Designing a minibinder against ribosomal protein uL14c

The starting design was a 65-residue minibinder that lay with its first strand along the target, the large ribosomal subunit protein uL14c from flowering plants.

Target sequence: MIQPQTYLNVADNSGARKLMCIRILGASNRRYAYIGDIVVAVIKEAVPNTTLERSEVIRAVIVRTCKELKRSNGIIIQYDDNAAVVIDKEGNPKGTRIFCAIARELRQLNFTKIVSLAPEVL

Starting design: GPPAKYKVIIKDSKDGKDLILTFKRLDKPIEEIVTLPYKGPGKSLKQRFDEAIRNFIEKSEAADQ

Predicted starting complex, target first:
């Protein structure tokens, strides 16, 4: 489950590599973040010589989760990691590429800019 | 919706060139692994992913008959 203190992989080329979730944006008292939720996170690892630095606080959209997802066709989907894409306060991705597959629920939640940068949406 | 009977675990291969799907039945210890290259001729990866799911479910349902 994704909650405060959960580590997240970064699925984009923004310069951040690892994040730690601080809190979940949206309705108060939410315990867990799911696909399409926006979290506030701190950068724990970053690529050198980029605008994003270790210890910087940023916003990110959850794009993969280890939590089981039940889809309408009766199958459970589960990814092997928790991953996020770094965004600005306007919701735009800071990176230009997304690595690996991301959840198709993001299209249904109208994350069209993120979906357009991904190689595959599953 | 209907109760879940099947699960797929989705991961990338170590070199990032393939999607590795682990299909499981929730009511039996049955597992099948399907590897789909990201780049391939013909159908998109999404189409091949959806087909792999359908094929696993159909095969499993037929075996139950």
């Amino acid at each position: 489950m994704i909650q405060p203190q959960t580590y997240l992989n970064v699925a984009d080329n923004s310069g951040a590599r690892k994040l730690m979730c601080i809190r979940i944006l949206g309705a108060s008292n939410r315990r867990y973040a799911y696909i399409g939720d926006i979290v506030v996170a701190v950068i724990k690892e970053a690529v050198p010589n980029t605008t994003l630095e270790r210890s910087e606080v940023i916003r990110a959209v959850i794009v993969r989760t280890c939590k089981e997802l039940k889809r309408s066709n009766g199958i459970i989907i589960q990814y092997d990691d928790n991953a996020a894409v770094v965004i600005d306060k306007e919701g735009n991705p800071k990176g230009t590429r997304i690595f690996c597959a991301i959840a198709r629920e993001l299209r249904q939640l109208n994350f069209t800019k993120i979906v357009s940068l991904a190689p595959e949406v599953l | 919706g209907p109760p879940a009977k099947y699960k797929v675990i989705i991961k990338d291969s170590k070199d990032g060139k393939d999607l590795i799907l682990t299909f499981k039945r929730l009511d039996k210890p049955i597992e099948e692994i399907v590897t789909l290259p990201y780049k391939g001729p013909g159908k998109s990866l999404k189409q091949r992913f959806d087909e792999a799911i359908r094929n696993f479910i159909e095969k499993s349902e037929a075996a139950d008959q």

Binder Y6, V8 and I10 made backbone hydrogen bonds along target I76 to D80, and binder K7 formed a salt bridge with target E68. From the binder's helix, L45, F49 and I53 rested against target E120, L122 and I75, respectively. All structures and outcomes here were computed, and none was confirmed by experiment. Each step was compared with the parent, the best design up to that point.

Step 1. Under I to L at position 10, F to L at 49, D to N at 50 and I to S at 53, predicted binding was worse. Binder L10 reached target L122, but the helix lost its salt bridge from position 50 to target R104 and its packing from position 53 against target I75.

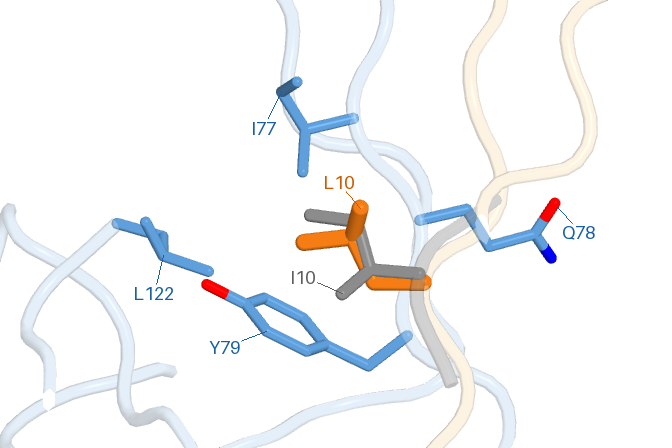
I to L at position 10 beside target I77, Y79 and L122, with the old side chain gray, the new one orange and target residues blue. The close-ups each come from a single predicted structure, whose polar contacts are dashed; the text follows the consensus of the predictions, so the two can differ.

Step 2. With K to D at position 7 and F to V at 49, the model suggested a looser binder. Binder V49 still met target L122, but D7 lost the salt bridge to target E68 and the hydrogen bond to Q78. Placing an acid near another acid was plausibly unfavorable.

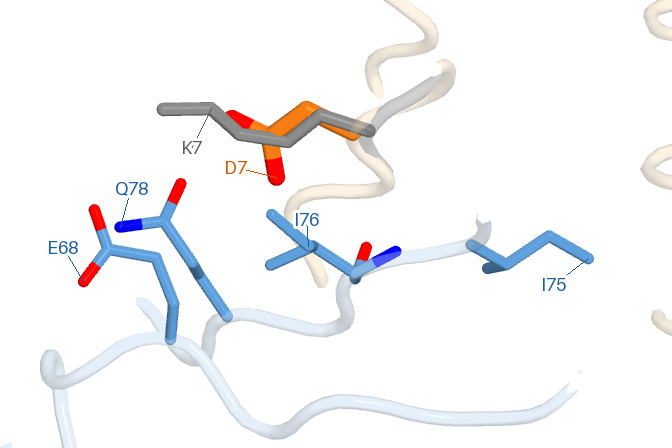
K to D at position 7 near target E68, I76 and Q78.

Step 3. Together, A to K at position 4 and A to L at 63 appeared neutral for predicted binding. The lysine left target I76 and only grazed G74, while binder position 63 had no lasting contact either way.

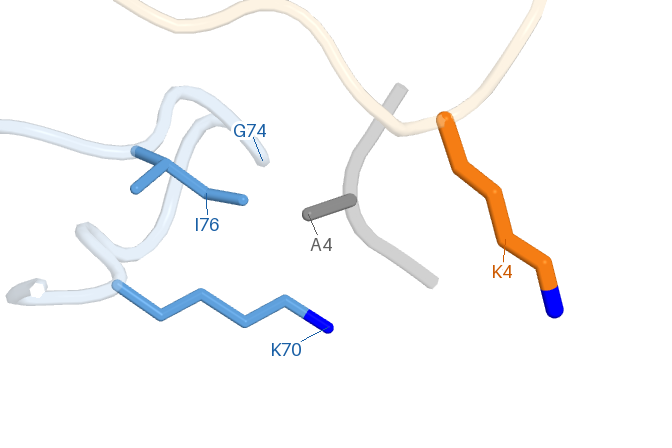
A to K at position 4 near target G74 and I76.

Step 4. Under G to W at position 1, P to Q at 2, I to Y at 10 and K to Y at 46, computed binding was far worse. Both tyrosines reached target L122, but the backbone hydrogen bonds from binder positions 2 and 46 to target K70 and E120 disappeared, as did the salt bridge from binder D50.

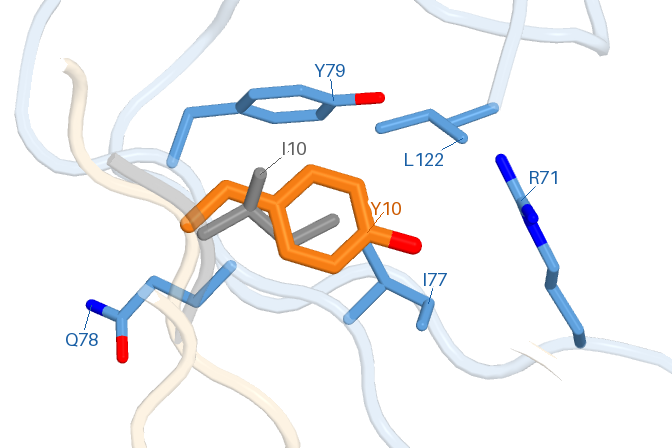
I to Y at position 10 beside target I77, Y79 and L122.

Step 5. The variant with K to F at position 7, V to T at 8, D to G at 12 and L to Y at 45 was predicted to be much looser. Binder F7 lay against target E68 without a charge to pair with it. The more polar T8 lost target I75, and G12, lacking a side chain, lost target C100.

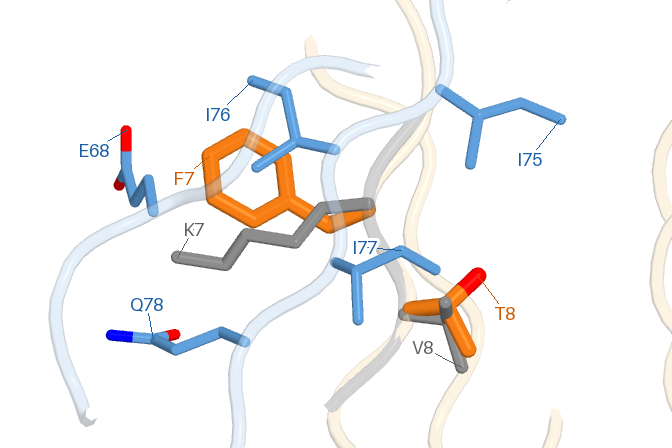
V to T at position 8 and K to F at 7 near target E68, I75 and I77.

Step 6. Taken together, I to F at position 10, L to Q at 26, F to M at 49 and I to A at 53 appeared to disfavor binding in the model. As in step 1, position 10 gained target L122 while the helix lost its contacts with target I75 and R104.

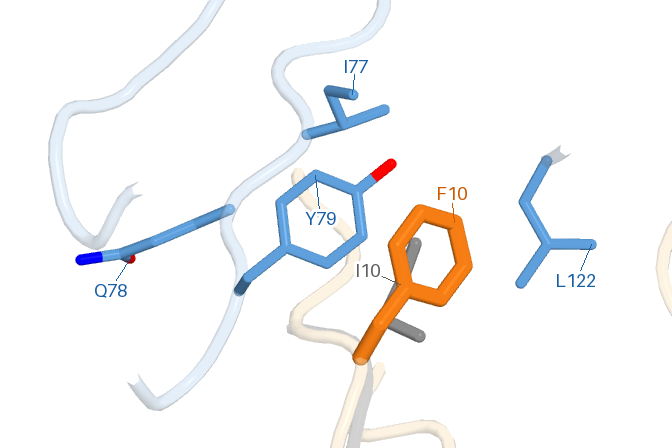
I to F at position 10 beside target I77, Y79 and L122.

Step 7. Under K to Q at position 7, V to T at 8, I to Y at 10 and D to G at 12, predicted binding was far worse. The binder could not be placed reliably, so its new contacts were unknown. All these substitutions fell in the strand that had paired with the target.

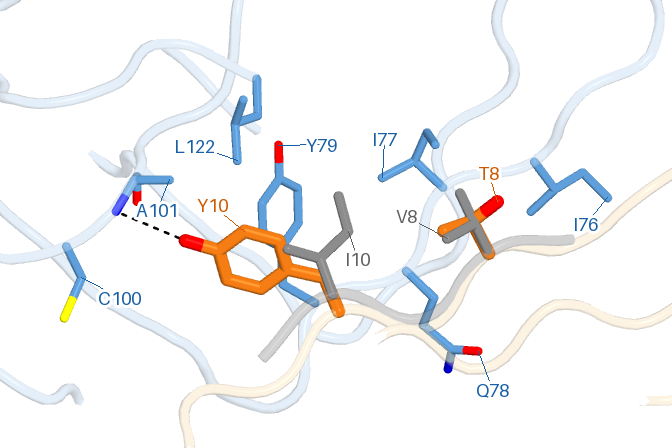
I to Y at position 10 and V to T at 8 with target I76, I77 and Y79.

Step 8. With K to Y at position 46 and F to V at 49, the binder was predicted to be on par with the parent. Binder Y46 lay against target R104 and E120, removing a positive charge from beside the arginine, and V49 kept target L122. Binder D50 lost its salt bridge, which therefore seemed dispensable here.

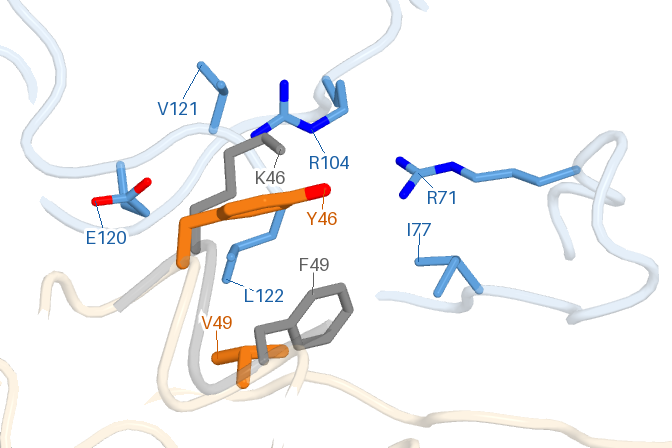
K to Y at position 46 and F to V at 49 near target R104, E120 and L122.

Step 9. Together, P to T at position 2 and L to Y at 45 appeared to weaken predicted binding. Binder T2 kept the hydrogen bond to target K70 and added G74, while Y45 kept target E120 and added L122. These contacts did not explain the decline.

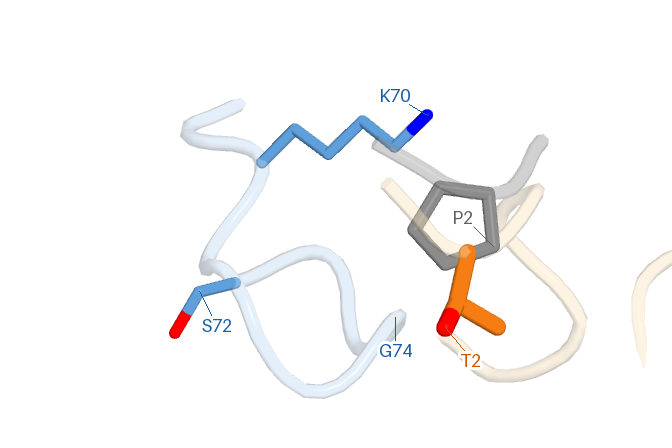
P to T at position 2 near target K70 and G74.

Step 10. Under A to S at position 4, F to L at 23, K to R at 46 and I to T at 53, predicted binding was better, and this design became the parent. Binder S4 stayed against target I76 and added a hydrogen bond to the G74 backbone. Binder R46 no longer sat close to target R104, and binder L45 took over the backbone hydrogen bond to target E120. Either change could have helped; L23 made no persistent contact, and T53 only brushed target I75.

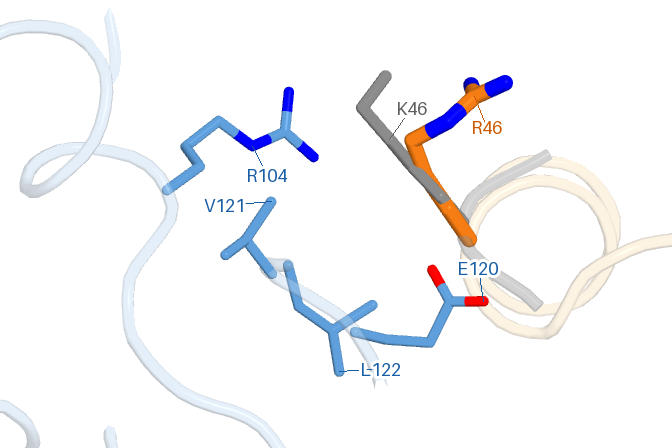
K to R at position 46 near target R104, E120 and V121.

Step 11. The variant with S to T at position 4, Y to L at 6, I to L at 9 and D to Y at 12 was modelled as looser. Binder L6, L9 and Y12 gained packing against target I75, Q78 and R64, respectively. However, T4 lost both target G74 and I76, perhaps because its branched side chain fitted poorly.

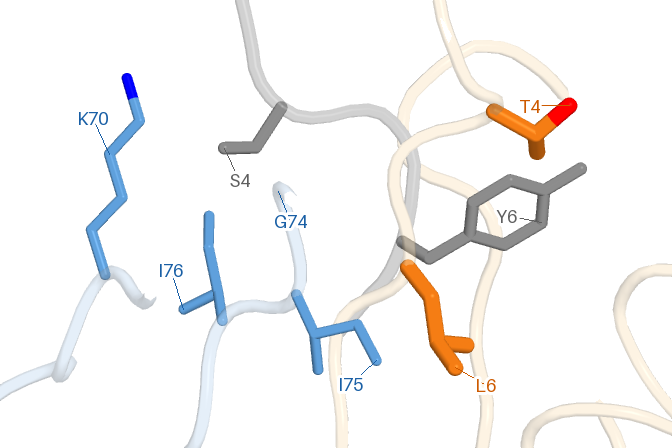
Y to L at position 6 and S to T at 4 near target G74, I75 and I76.

Step 12. Taken together, L to N at position 45 and F to I at 49 appeared neutral in the prediction. Binder N45 lost its packing on target E120 but kept the backbone hydrogen bond, and binder S44 and Y38 gained contacts with that glutamate, possibly compensating. Binder I49 still covered target L122.

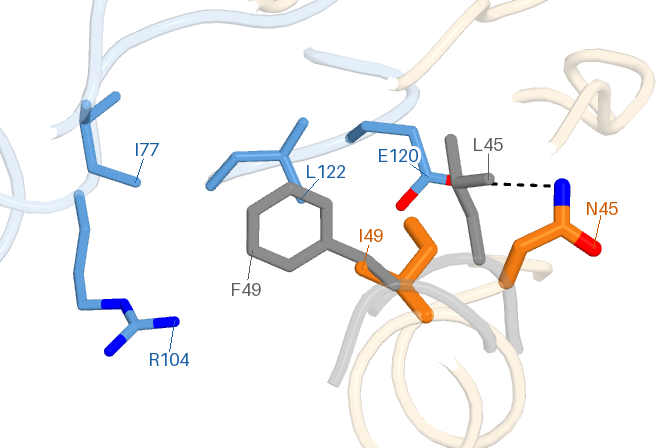
F to I at position 49 and L to N at 45 near target E120 and L122.

Step 13. Under V to W at position 8 and K to E at 39, computed binding was better, and both substitutions were carried forward. The broad tryptophan ring covered target I75 as well as I77, a good match for those hydrophobic side chains. The charge reversal gave binder E39 a salt bridge with target R97, and binder D12 now paired with target R64. The substitutions' separate contributions were unknown.

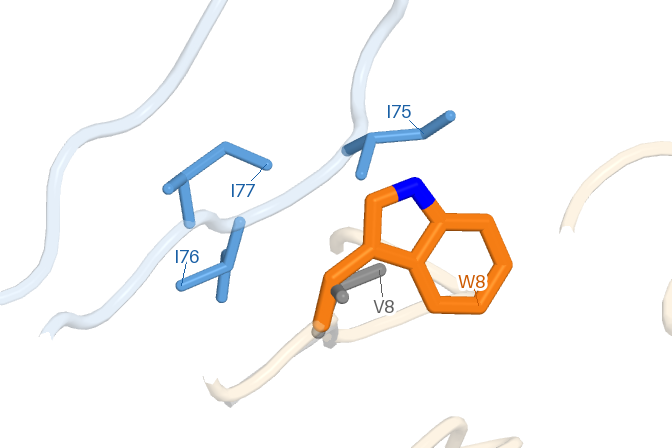
V to W at position 8 beside target I75 and I77.

Step 14. With D to L at position 12, Y to F at 38, R to F at 46 and F to L at 49, the binder was predicted to be much looser. Position 12 lost its salt bridge to target R64. Without the tyrosine hydroxyl and the arginine, hydrogen bonds to the backbone of target A101 and V121 also vanished.

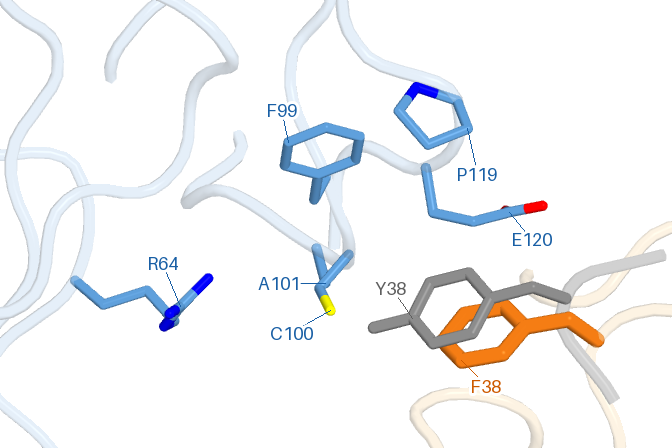
Y to F at position 38 near target C100, A101, P119 and E120.

Step 15. Reverting S to A at position 4, W to V at 8, E to K at 39 and R to K at 46 appeared to disfavor binding in the model. These positions lost target G74, I75, R97 and V121, respectively, and binder K46 again sat near the like-charged target R104.

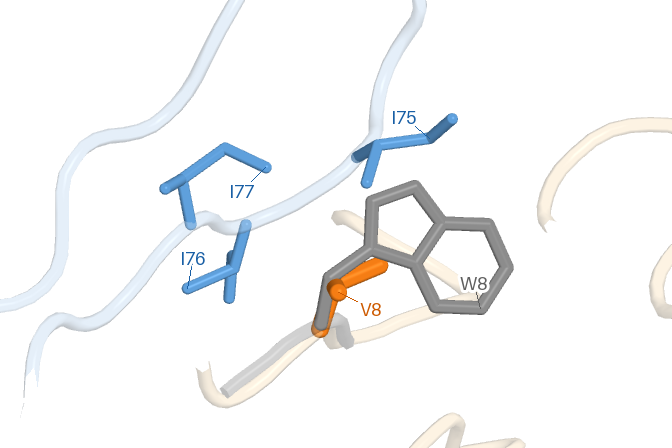
W to V at position 8 beside target I75 and I77.

Step 16. Under D to W at position 12 and F to M at 49, predicted binding was far worse. Binder M49 kept target L122, but W12 gave up the salt bridge to target R64. It settled against target C100 and A101, where binder Y38 lost its packing, suggesting that the rings competed for space.

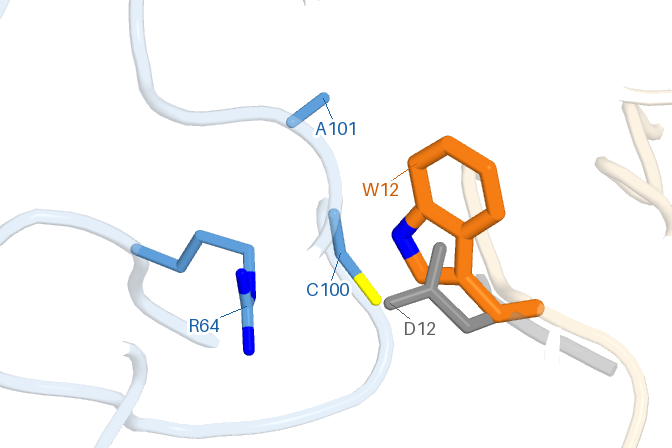
D to W at position 12 near target R64, C100 and A101.

Step 17. The variant with K to F at position 7 and D to R at 12 was modelled as much looser. The salt bridges to target E68 and R64 both disappeared. Binder F7 retained the lysine's packing, so the lost charge pairing seemed the likelier cause.

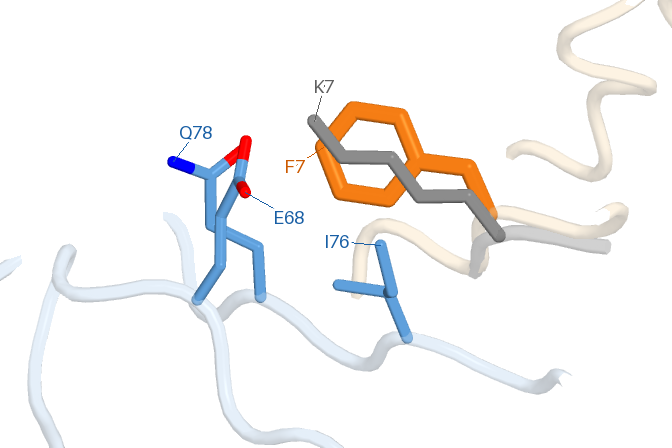
K to F at position 7 near target E68, I76 and Q78.

Step 18. Together, I to F at position 9, I to V at 10, K to Q at 11 and L to Y at 19 appeared to weaken predicted binding greatly. The strand pairing survived, but binder Y19 took over the hydrogen bond to target A101 from binder Y38, and binder D12 lost target R64. Crowding was again a plausible explanation.

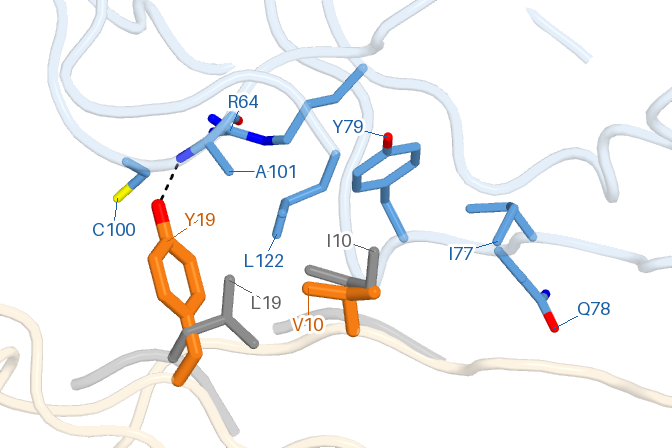
I to V at position 10 and L to Y at 19 near target Y79, C100 and A101.

The best design was that of step 13, with a confidently modelled interface and better predicted binding than the start. It carried the new residues S4, W8, L23, E39, R46 and T53.

Final design: GPPSKYKWIIKDSKDGKDLILTLKRLDKPIEEIVTLPYEGPGKSLRQRFDEATRNFIEKSEAADQ

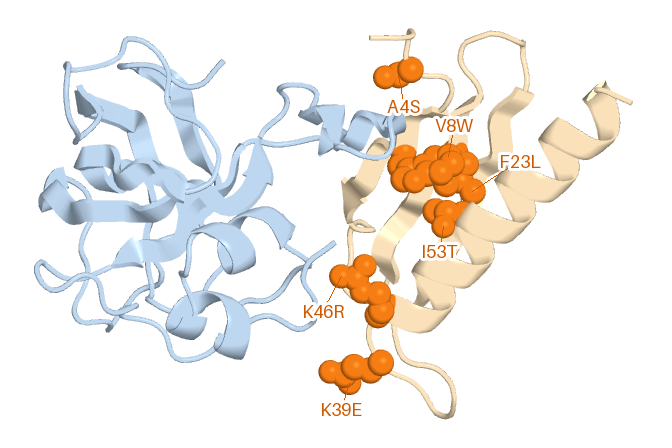
The final complex, with the target pale blue, the binder pale orange and side chains that differ from the start as orange spheres.

The predictions favored a binder strand paired with target I76 to D80, carrying a large hydrophobic residue at position 8 over target I75 and I77. They favored complementary charges around it: binder K7 for target E68, D12 for R64 and E39 for R97. Binder S4, Y38 and R46 supplied hydrogen bonds to the target backbone at G74, A101 and V121. Position 49 suited a hydrophobic side chain against target L122, with valine and isoleucine each tolerated in one combination.

Every variant that replaced binder K7, I10 or D12 was predicted to bind worse, although no substitution was tested alone. The predictions argued against changing those residues, crowding binder Y38 from positions 12 or 19, and trading polar contacts for extra packing along the strand.